The target is a DUF4440 domain-containing protein from an unclassified Sphingomonas.

Target sequence: MKIEVGQREIIDVIERFWRAMDARDTVTASTLVASDLIVIDAFAPFHWAGANSFNRWVDSLWAFCDSNDISVGQTTLRAPSRLNIAGDHGYVVSPAIMASARGNELVSQQGMVITTLRRLDGAWRIATLVWAGR

Starting minibinder sequence: GFFDITTVTMTPEDREPIKEFFTFAREVQAFISSSTTVTDRKRRRALDKARDIVEEIVEKLIEALQNGASPEEIKEIVKRGIRAFLLALAGFQ

Here is the predicted structure of the unmutated complex.
Amino acid sequence: MKIEVGQREIIDVIERFWRAMDARDTVTASTLVASDLIVIDAFAPFHWAGANSFNRWVDSLWAFCDSNDISVGQTTLRAPSRLNIAGDHGYVVSPAIMASARGNELVSQQGMVITTLRRLDGAWRIATLVWAGR
Amino acid sequence: GFFDITTVTMTPEDREPIKEFFTFAREVQAFISSSTTVTDRKRRRALDKARDIVEEIVEKLIEALQNGASPEEIKEIVKRGIRAFLLALAGFQ
Repeated sequence: MKIEVGQREIIDVIERFWRAMDARDTVTASTLVASDLIVIDAFAPFHWAGANSFNRWVDSLWAFCDSNDISVGQTTLRAPSRLNIAGDHGYVVSPAIMASARGNELVSQQGMVITTLRRLDGAWRIATLVWAGR
Repeated sequence: GFFDITTVTMTPEDREPIKEFFTFAREVQAFISSSTTVTDRKRRRALDKARDIVEEIVEKLIEALQNGASPEEIKEIVKRGIRAFLLALAGFQ
């Protein structure tokens, strides 16, 4: 039995998701999330759930950035500080660094990304994504 | 501090080159991410290198802005980052 296979699969999904988001490849990113994704983020309306939540979150993100002259920059996740797998459910807490240009400021911010995952049709998908400050 | 936020003010003249750097970085990462001609391992390694370049250049920009660097110095840091991306792309292909 491959004791760490599930951990590697989950970490790979999260890393592929953020690499796709950093590359603005929302088509690839959408393949890595559950259809009932929940997102909590630091800009209004702070919470996206229900039908097509991923695309609504992404559209809101780009609109927020455009309206406020924010260049969505780079999100780097570090090794998880917590990683639990129970059957077809995963829970991961990852330290993160986000760099961006916001108006007339260059910002480098540390925080935590909380990710839950479900195994759906043989593949791990992100079910909840939370940006949490420290 | 608790939140570990570093914020530094950009002059209007510095703002556009820095925003262009983030745009260029995104475009390079998108190009690498969409490639179908290399292995997943090579793609992942190239994306990791691209991420390292962004982190290094952002650190350099913050330090330079904090120290009152001229617009020319800021543009030079941006140009170095763009060159690093171009070299990484040459090795990727």

All structures and outcomes described here are computed predictions, and none has been checked by experiment.

The first mutant is R15K. Binder Arg15, in the first helix, hydrogen-bonds to the backbone of target Gly103 and rests against Asn104 in the same loop. The result is a large predicted loss, and the starting sequence remains the working design. The mutant cannot be placed reliably on the target. Since lysine keeps the charge, arginine's reach and hydrogen-bonding geometry may be what matter.

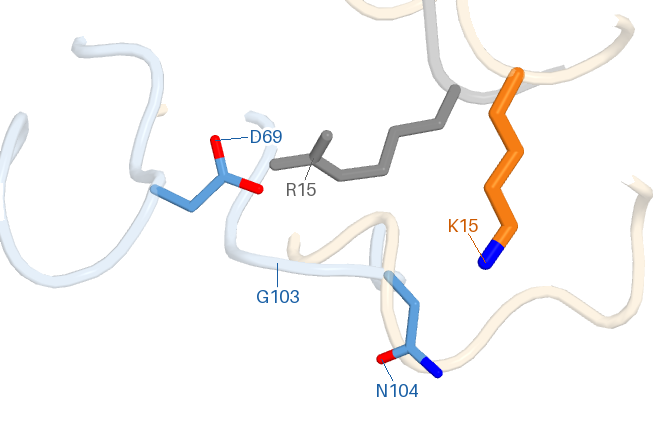
R15K overlaid on the earlier pose near target Asp69, Gly103 and Asn104, with the old side chain gray, the new one orange and target residues blue. These views use one predicted model apiece and draw its polar contacts as dashes; the description keeps to bonds found in a majority of the models.

F3W/F22W enlarges two binder aromatics. Phe3, in the N-terminal loop, touches target Gly133, while Phe22, in the first helix, sits against target Gly73, Ala99, Ser100, Ala101 and Leu106. The pair is predicted to diminish binding severely and is dropped. No dependable binding mode emerges. Tryptophan may be too bulky at position 22, though either mutation could be responsible.

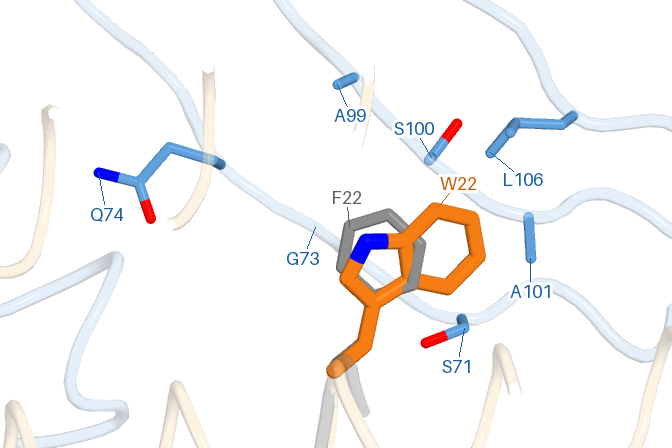
F22W overlaid on the earlier pose among target Gly73, Ala99, Ala101 and Leu106.

V58Y changes a valine in the binder's second helix that contacts target Ala99. A large predicted loss follows, so valine stays. The complex becomes too uncertain to interpret, but a tyrosine ring probably needs more room than exists between this helix and the target strand.

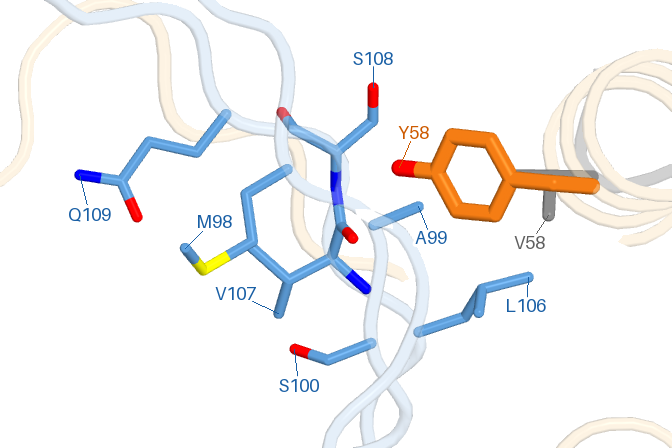
V58Y overlaid on the earlier pose near target Ala99, Leu106 and Ser108.

Q29E/E55K alters a charge on each of these helices. Binder Gln29 touches target Ala23 and hydrogen-bonds to Gln74, and binder Glu55 forms a salt bridge with target Arg78. This is a predicted loss, and neither mutation is kept. The mutant's placement is unreliable. Lysine facing Arg78 would plausibly turn attraction into repulsion, but Q29E may contribute too.

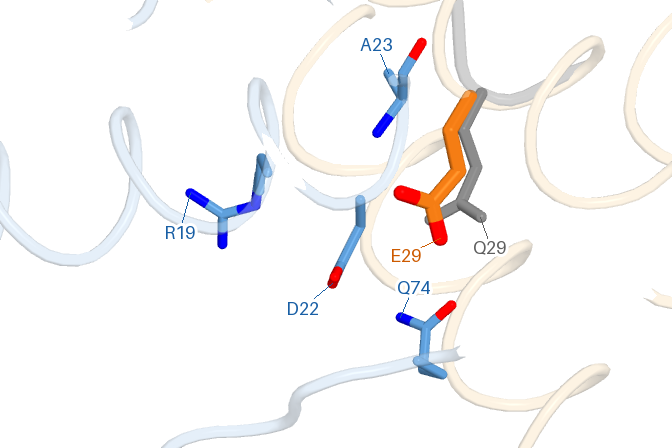
Q29E overlaid on the earlier pose beside target Arg19, Asp22, Ala23 and Gln74.

M10L/I62G changes two binder residues that meet target Leu106. Ile62 lies in the second helix, while the loop residue Met10 also touches target Asn104 and Glu105 and shares a backbone hydrogen bond with Asn104. The mutations are predicted to diminish binding greatly and are discarded. There is no trustworthy complex to inspect, although glycine removes a hydrophobic side chain and may also destabilize the helix.

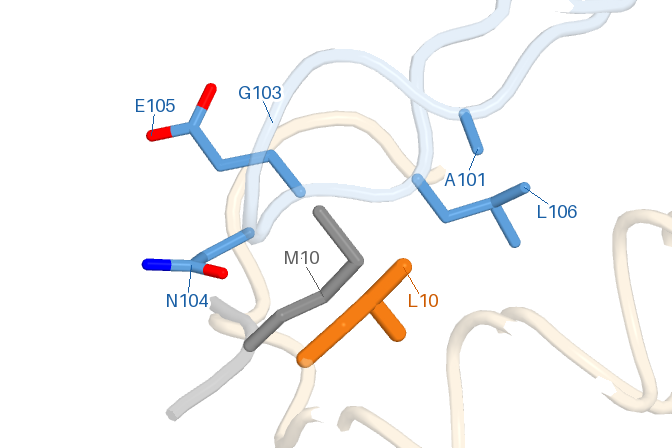
M10L beside target Asn104, Glu105 and Leu106.

In K19L/A30V, both sites lie on the binder's first helix. Lys19 forms a salt bridge with target Asp69 and touches Ser71, and Ala30 contacts target Ala23. Predicted binding is essentially unchanged, and the working design stands. The leucine only grazes target Ser71 and Ala101, as the valine does Ala23. The salt bridge may be dispensable, or offset by new contacts from binder Arg15 to target Asn104 and binder Glu55 to target Thr76.

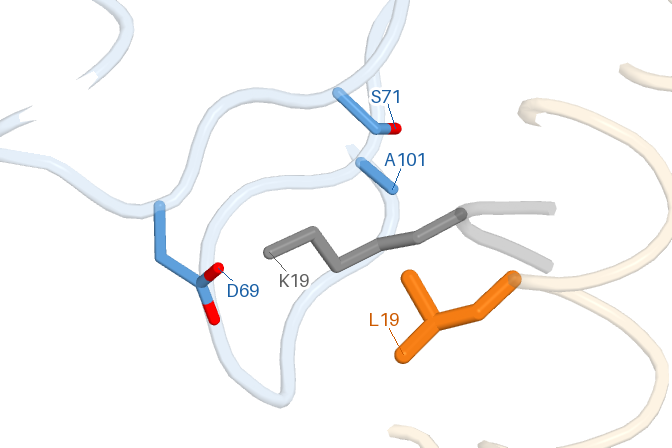
K19L near target Asp69, Ser71 and Ala101.

S33L/V58I modifies binder Ser33, in the first helix, which just brushes target Ala23 and Asp25, and Val58, which contacts target Ala99. Together they give a large predicted gain and become the working design. Leu33 lies against target Arg16 and Arg19, and Ile58 still meets Ala99, although binder Asp48 loses its salt bridge to target Arg19. Leucine likely suits the aliphatic stems of the arginines, and isoleucine may fill a space too small for tyrosine. Their contributions cannot be separated.

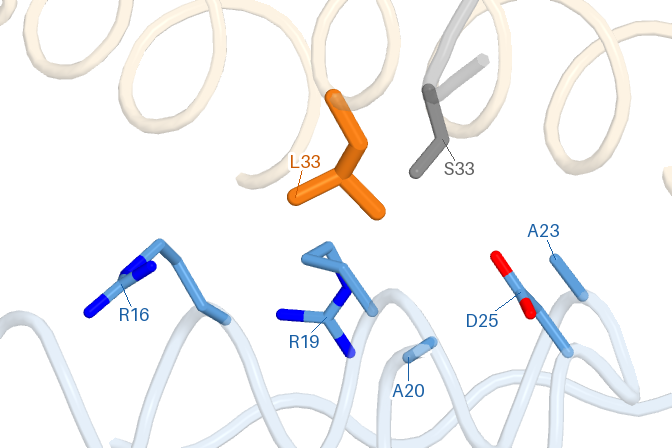
S33L beside target Arg16, Arg19, Ala23 and Asp25.

Next comes K19Y/F22L. In the updated complex, binder Lys19 hydrogen-bonds to target Ser71 and touches Val72, while Phe22 spans target Val72, Gly73, Gln74, Ala99, Ser100 and Leu106. The pair is predicted to diminish binding and is set aside. Tyr19 keeps the Val72 contact, Leu22 reaches only target Val72, Ser100 and Ala101, and binder Arg15 loses a salt bridge to target Asp69. Poorer coverage of the target strands is a plausible cause.

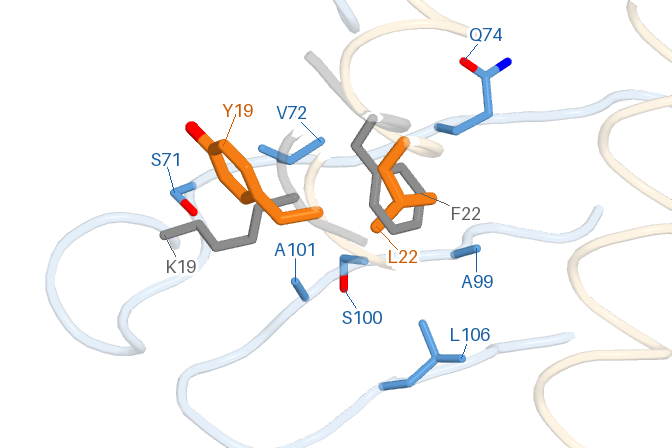
F22L and K19Y near target Ser71, Val72, Ala99 and Leu106.

F3K/Q29F replaces binder Phe3, now against target Arg134, and Gln29, which hydrogen-bonds to target Arg19 and Gln74. This mutant is predicted to boost binding, and both mutations join the working design. Lys3 makes no lasting contact, whereas Phe29 lies against Arg19 and Gln74. The ring may bury enough surface to outweigh the lost hydrogen bonds, though an effect of F3K cannot be excluded.

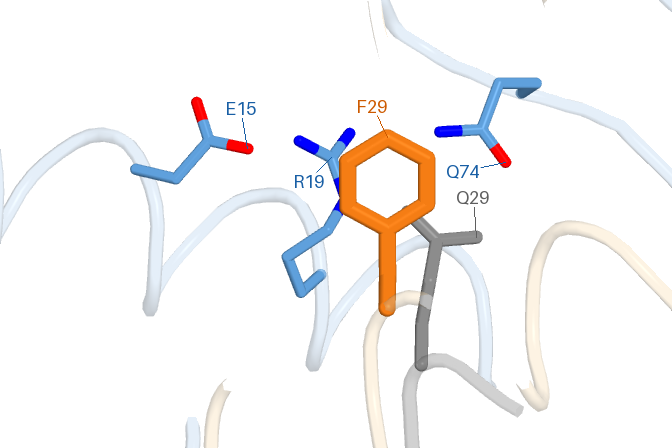
Q29F with target Glu15, Arg19 and Gln74.

F22L/E59H combines the change at binder Phe22, still spread across the target strands, with one at Glu59, a second-helix residue lacking a persistent partner. The predicted loss is large, and neither is retained. Leu22 contacts only target Val72 and Ser100, and His59 skims target Ile97 and Gln110. Both mutants containing F22L lose ground, which suggests that leucine cannot replace the broad, flat ring, although it is never tested alone.

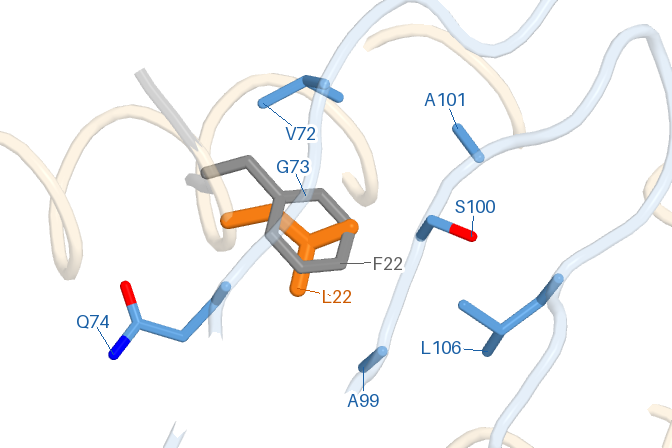
F22L among target Val72, Gln74, Ala99, Ser100 and Leu106.

T6A/K49Q involves binder Thr6, a strand residue whose backbone pairs with target Ser108, and Lys49, which has no regular target contact from its place in the second helix. The outcome is a predicted loss, so both original residues stay. Ala6 preserves the backbone bond and Gln49 remains unengaged, so their contacts do not explain the result. Alanine's weaker preference for strands is one possibility.

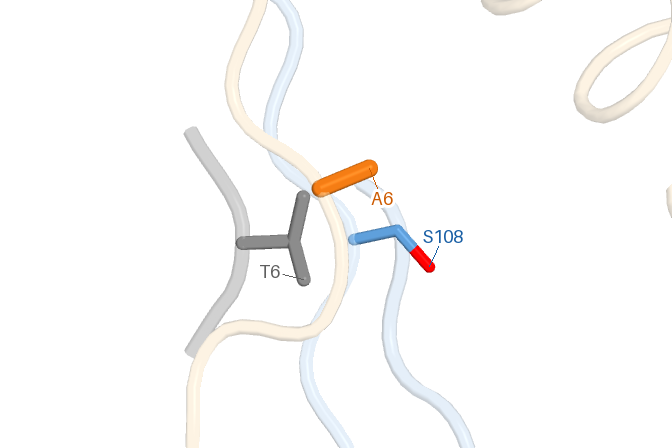
T6A opposite target Ser108.

R44D reverses a charge in the binder's second helix, where Arg44 makes only glancing contact with target Arg8. It yields a predicted gain and enters the working design. Asp44 forms a salt bridge with Arg8, so the benefit of this single mutation likely comes from exchanging like charges for complementary ones.

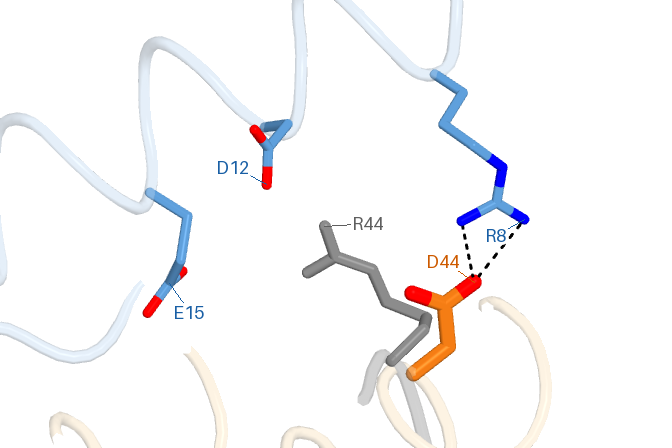
R44D near target Arg8, Asp12 and Glu15.

D4P/R51A changes a binder loop and the second helix. Asp4 hydrogen-bonds to the backbones of target Gln110 and Arg134. Arg51 forms a salt bridge with target Glu15, touches Thr76 and hydrogen-bonds to the Leu77 backbone. The combination is predicted to diminish binding and is not adopted. Pro4 keeps the Gln110 bond and touches Arg134 without bonding to it, while Ala51 meets only target Arg78. Losing the arginine's polar network is the likelier cost, despite a new salt bridge from binder Asp48 to Arg78.

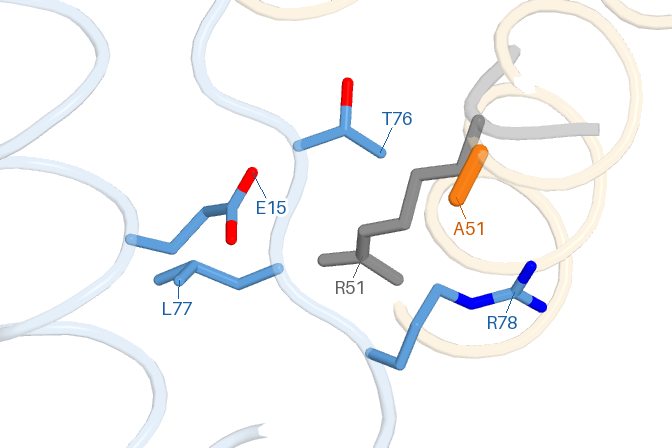
R51A with target Glu15, Thr76, Leu77 and Arg78.

D4P/I5Y pairs the same Asp4 mutation with one at binder Ile5, a strand residue resting on target Gln109. Predicted binding holds about level, leaving the working design as it is. Pro4 behaves as before, and Tyr5 contacts target Val107 as well as Gln109. Unless the two effects cancel, proline is tolerated, which points toward R51A as the source of the preceding loss.

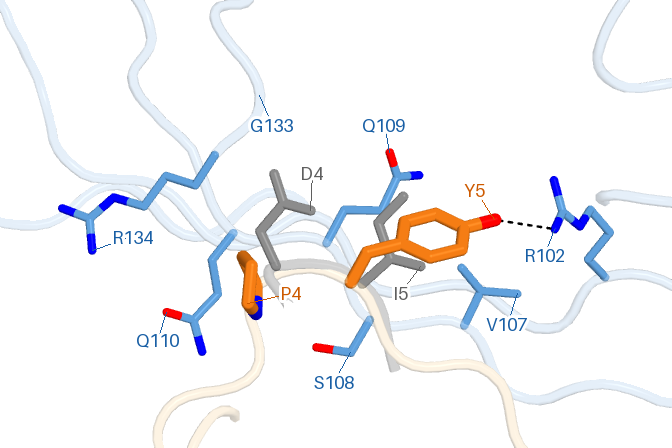
D4P and I5Y along target Val107, Gln109, Gln110 and Arg134.

I5L/R51N again alters binder Ile5, beside target Gln109, and Arg51, the partner of target Glu15, Thr76 and Leu77. It brings a large predicted loss and is rejected. Leu5 still touches Gln109 and Asn51 retains Thr76 and Leu77, but the Glu15 salt bridge disappears, as does the one between binder Asp44 and target Arg8. Taken with R51A, this suggests that position 51 needs length and positive charge, though neither mutant isolates it.

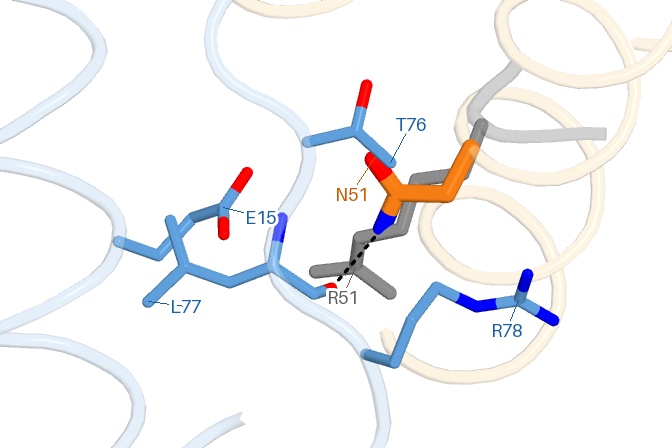
R51N with target Glu15, Thr76, Leu77 and Arg78.

T9K adds a charge to the binder strand, where Thr9 lightly contacts target Asn104 and Glu105. No appreciable change in binding is predicted, and threonine stays. Lys9 is just as peripheral and forms no salt bridge with Glu105, perhaps because it remains mostly in solvent.

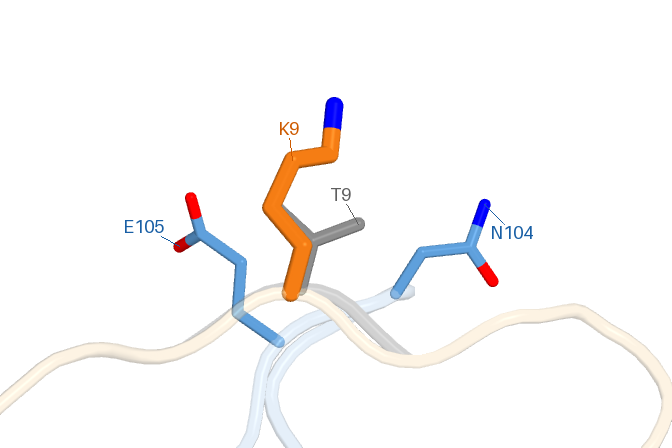
T9K near target Asn104 and Glu105.

The best design overall carries F3K/Q29F/S33L/R44D/V58I, with a confidently modelled interface and a large predicted gain over the start.

Final sequence: GFKDITTVTMTPEDREPIKEFFTFAREVFAFILSSTTVTDRKRDRALDKARDIVEEIIEKLIEALQNGASPEEIKEIVKRGIRAFLLALAGFQ

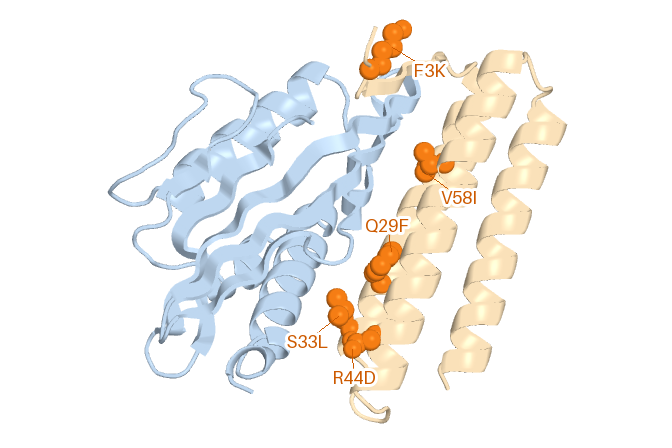
The final complex, with the target pale blue, the binder pale orange and side chains that differ from the start as orange spheres.

For this target, the predictions favor a binder whose residues 4, 6, 8 and 10 pair through their backbones with target Gln110, Ser108, Leu106 and Asn104. Beside that strand, they favor closely fitted hydrophobic side chains: phenylalanine at binder position 22 across the target strands, isoleucine at 58 on target Ala99, and Val8, Met10, Ile62 and Leu65 around target Leu106. Binder Phe29 and Leu33, each introduced with another mutation, extend the nonpolar contact to target Arg16 and Arg19.

The preferred charges complement the target's own. Binder Arg15 engages target Asp69 and the Gly103 backbone, binder Arg51 meets target Glu15, acidic residues at 40 and 44 face target Arg8, and those at 52 and 55 face target Arg78. Binder positions 4, 9, 19 and 30 appear to allow some variation. The predictions argue against lysine at 15, tyrosine at 58 and arginine at 44. On the less direct evidence of paired mutations, they also disfavor resizing Phe22, neutralizing Arg51, reversing the charge of Glu55 and putting glycine at 62.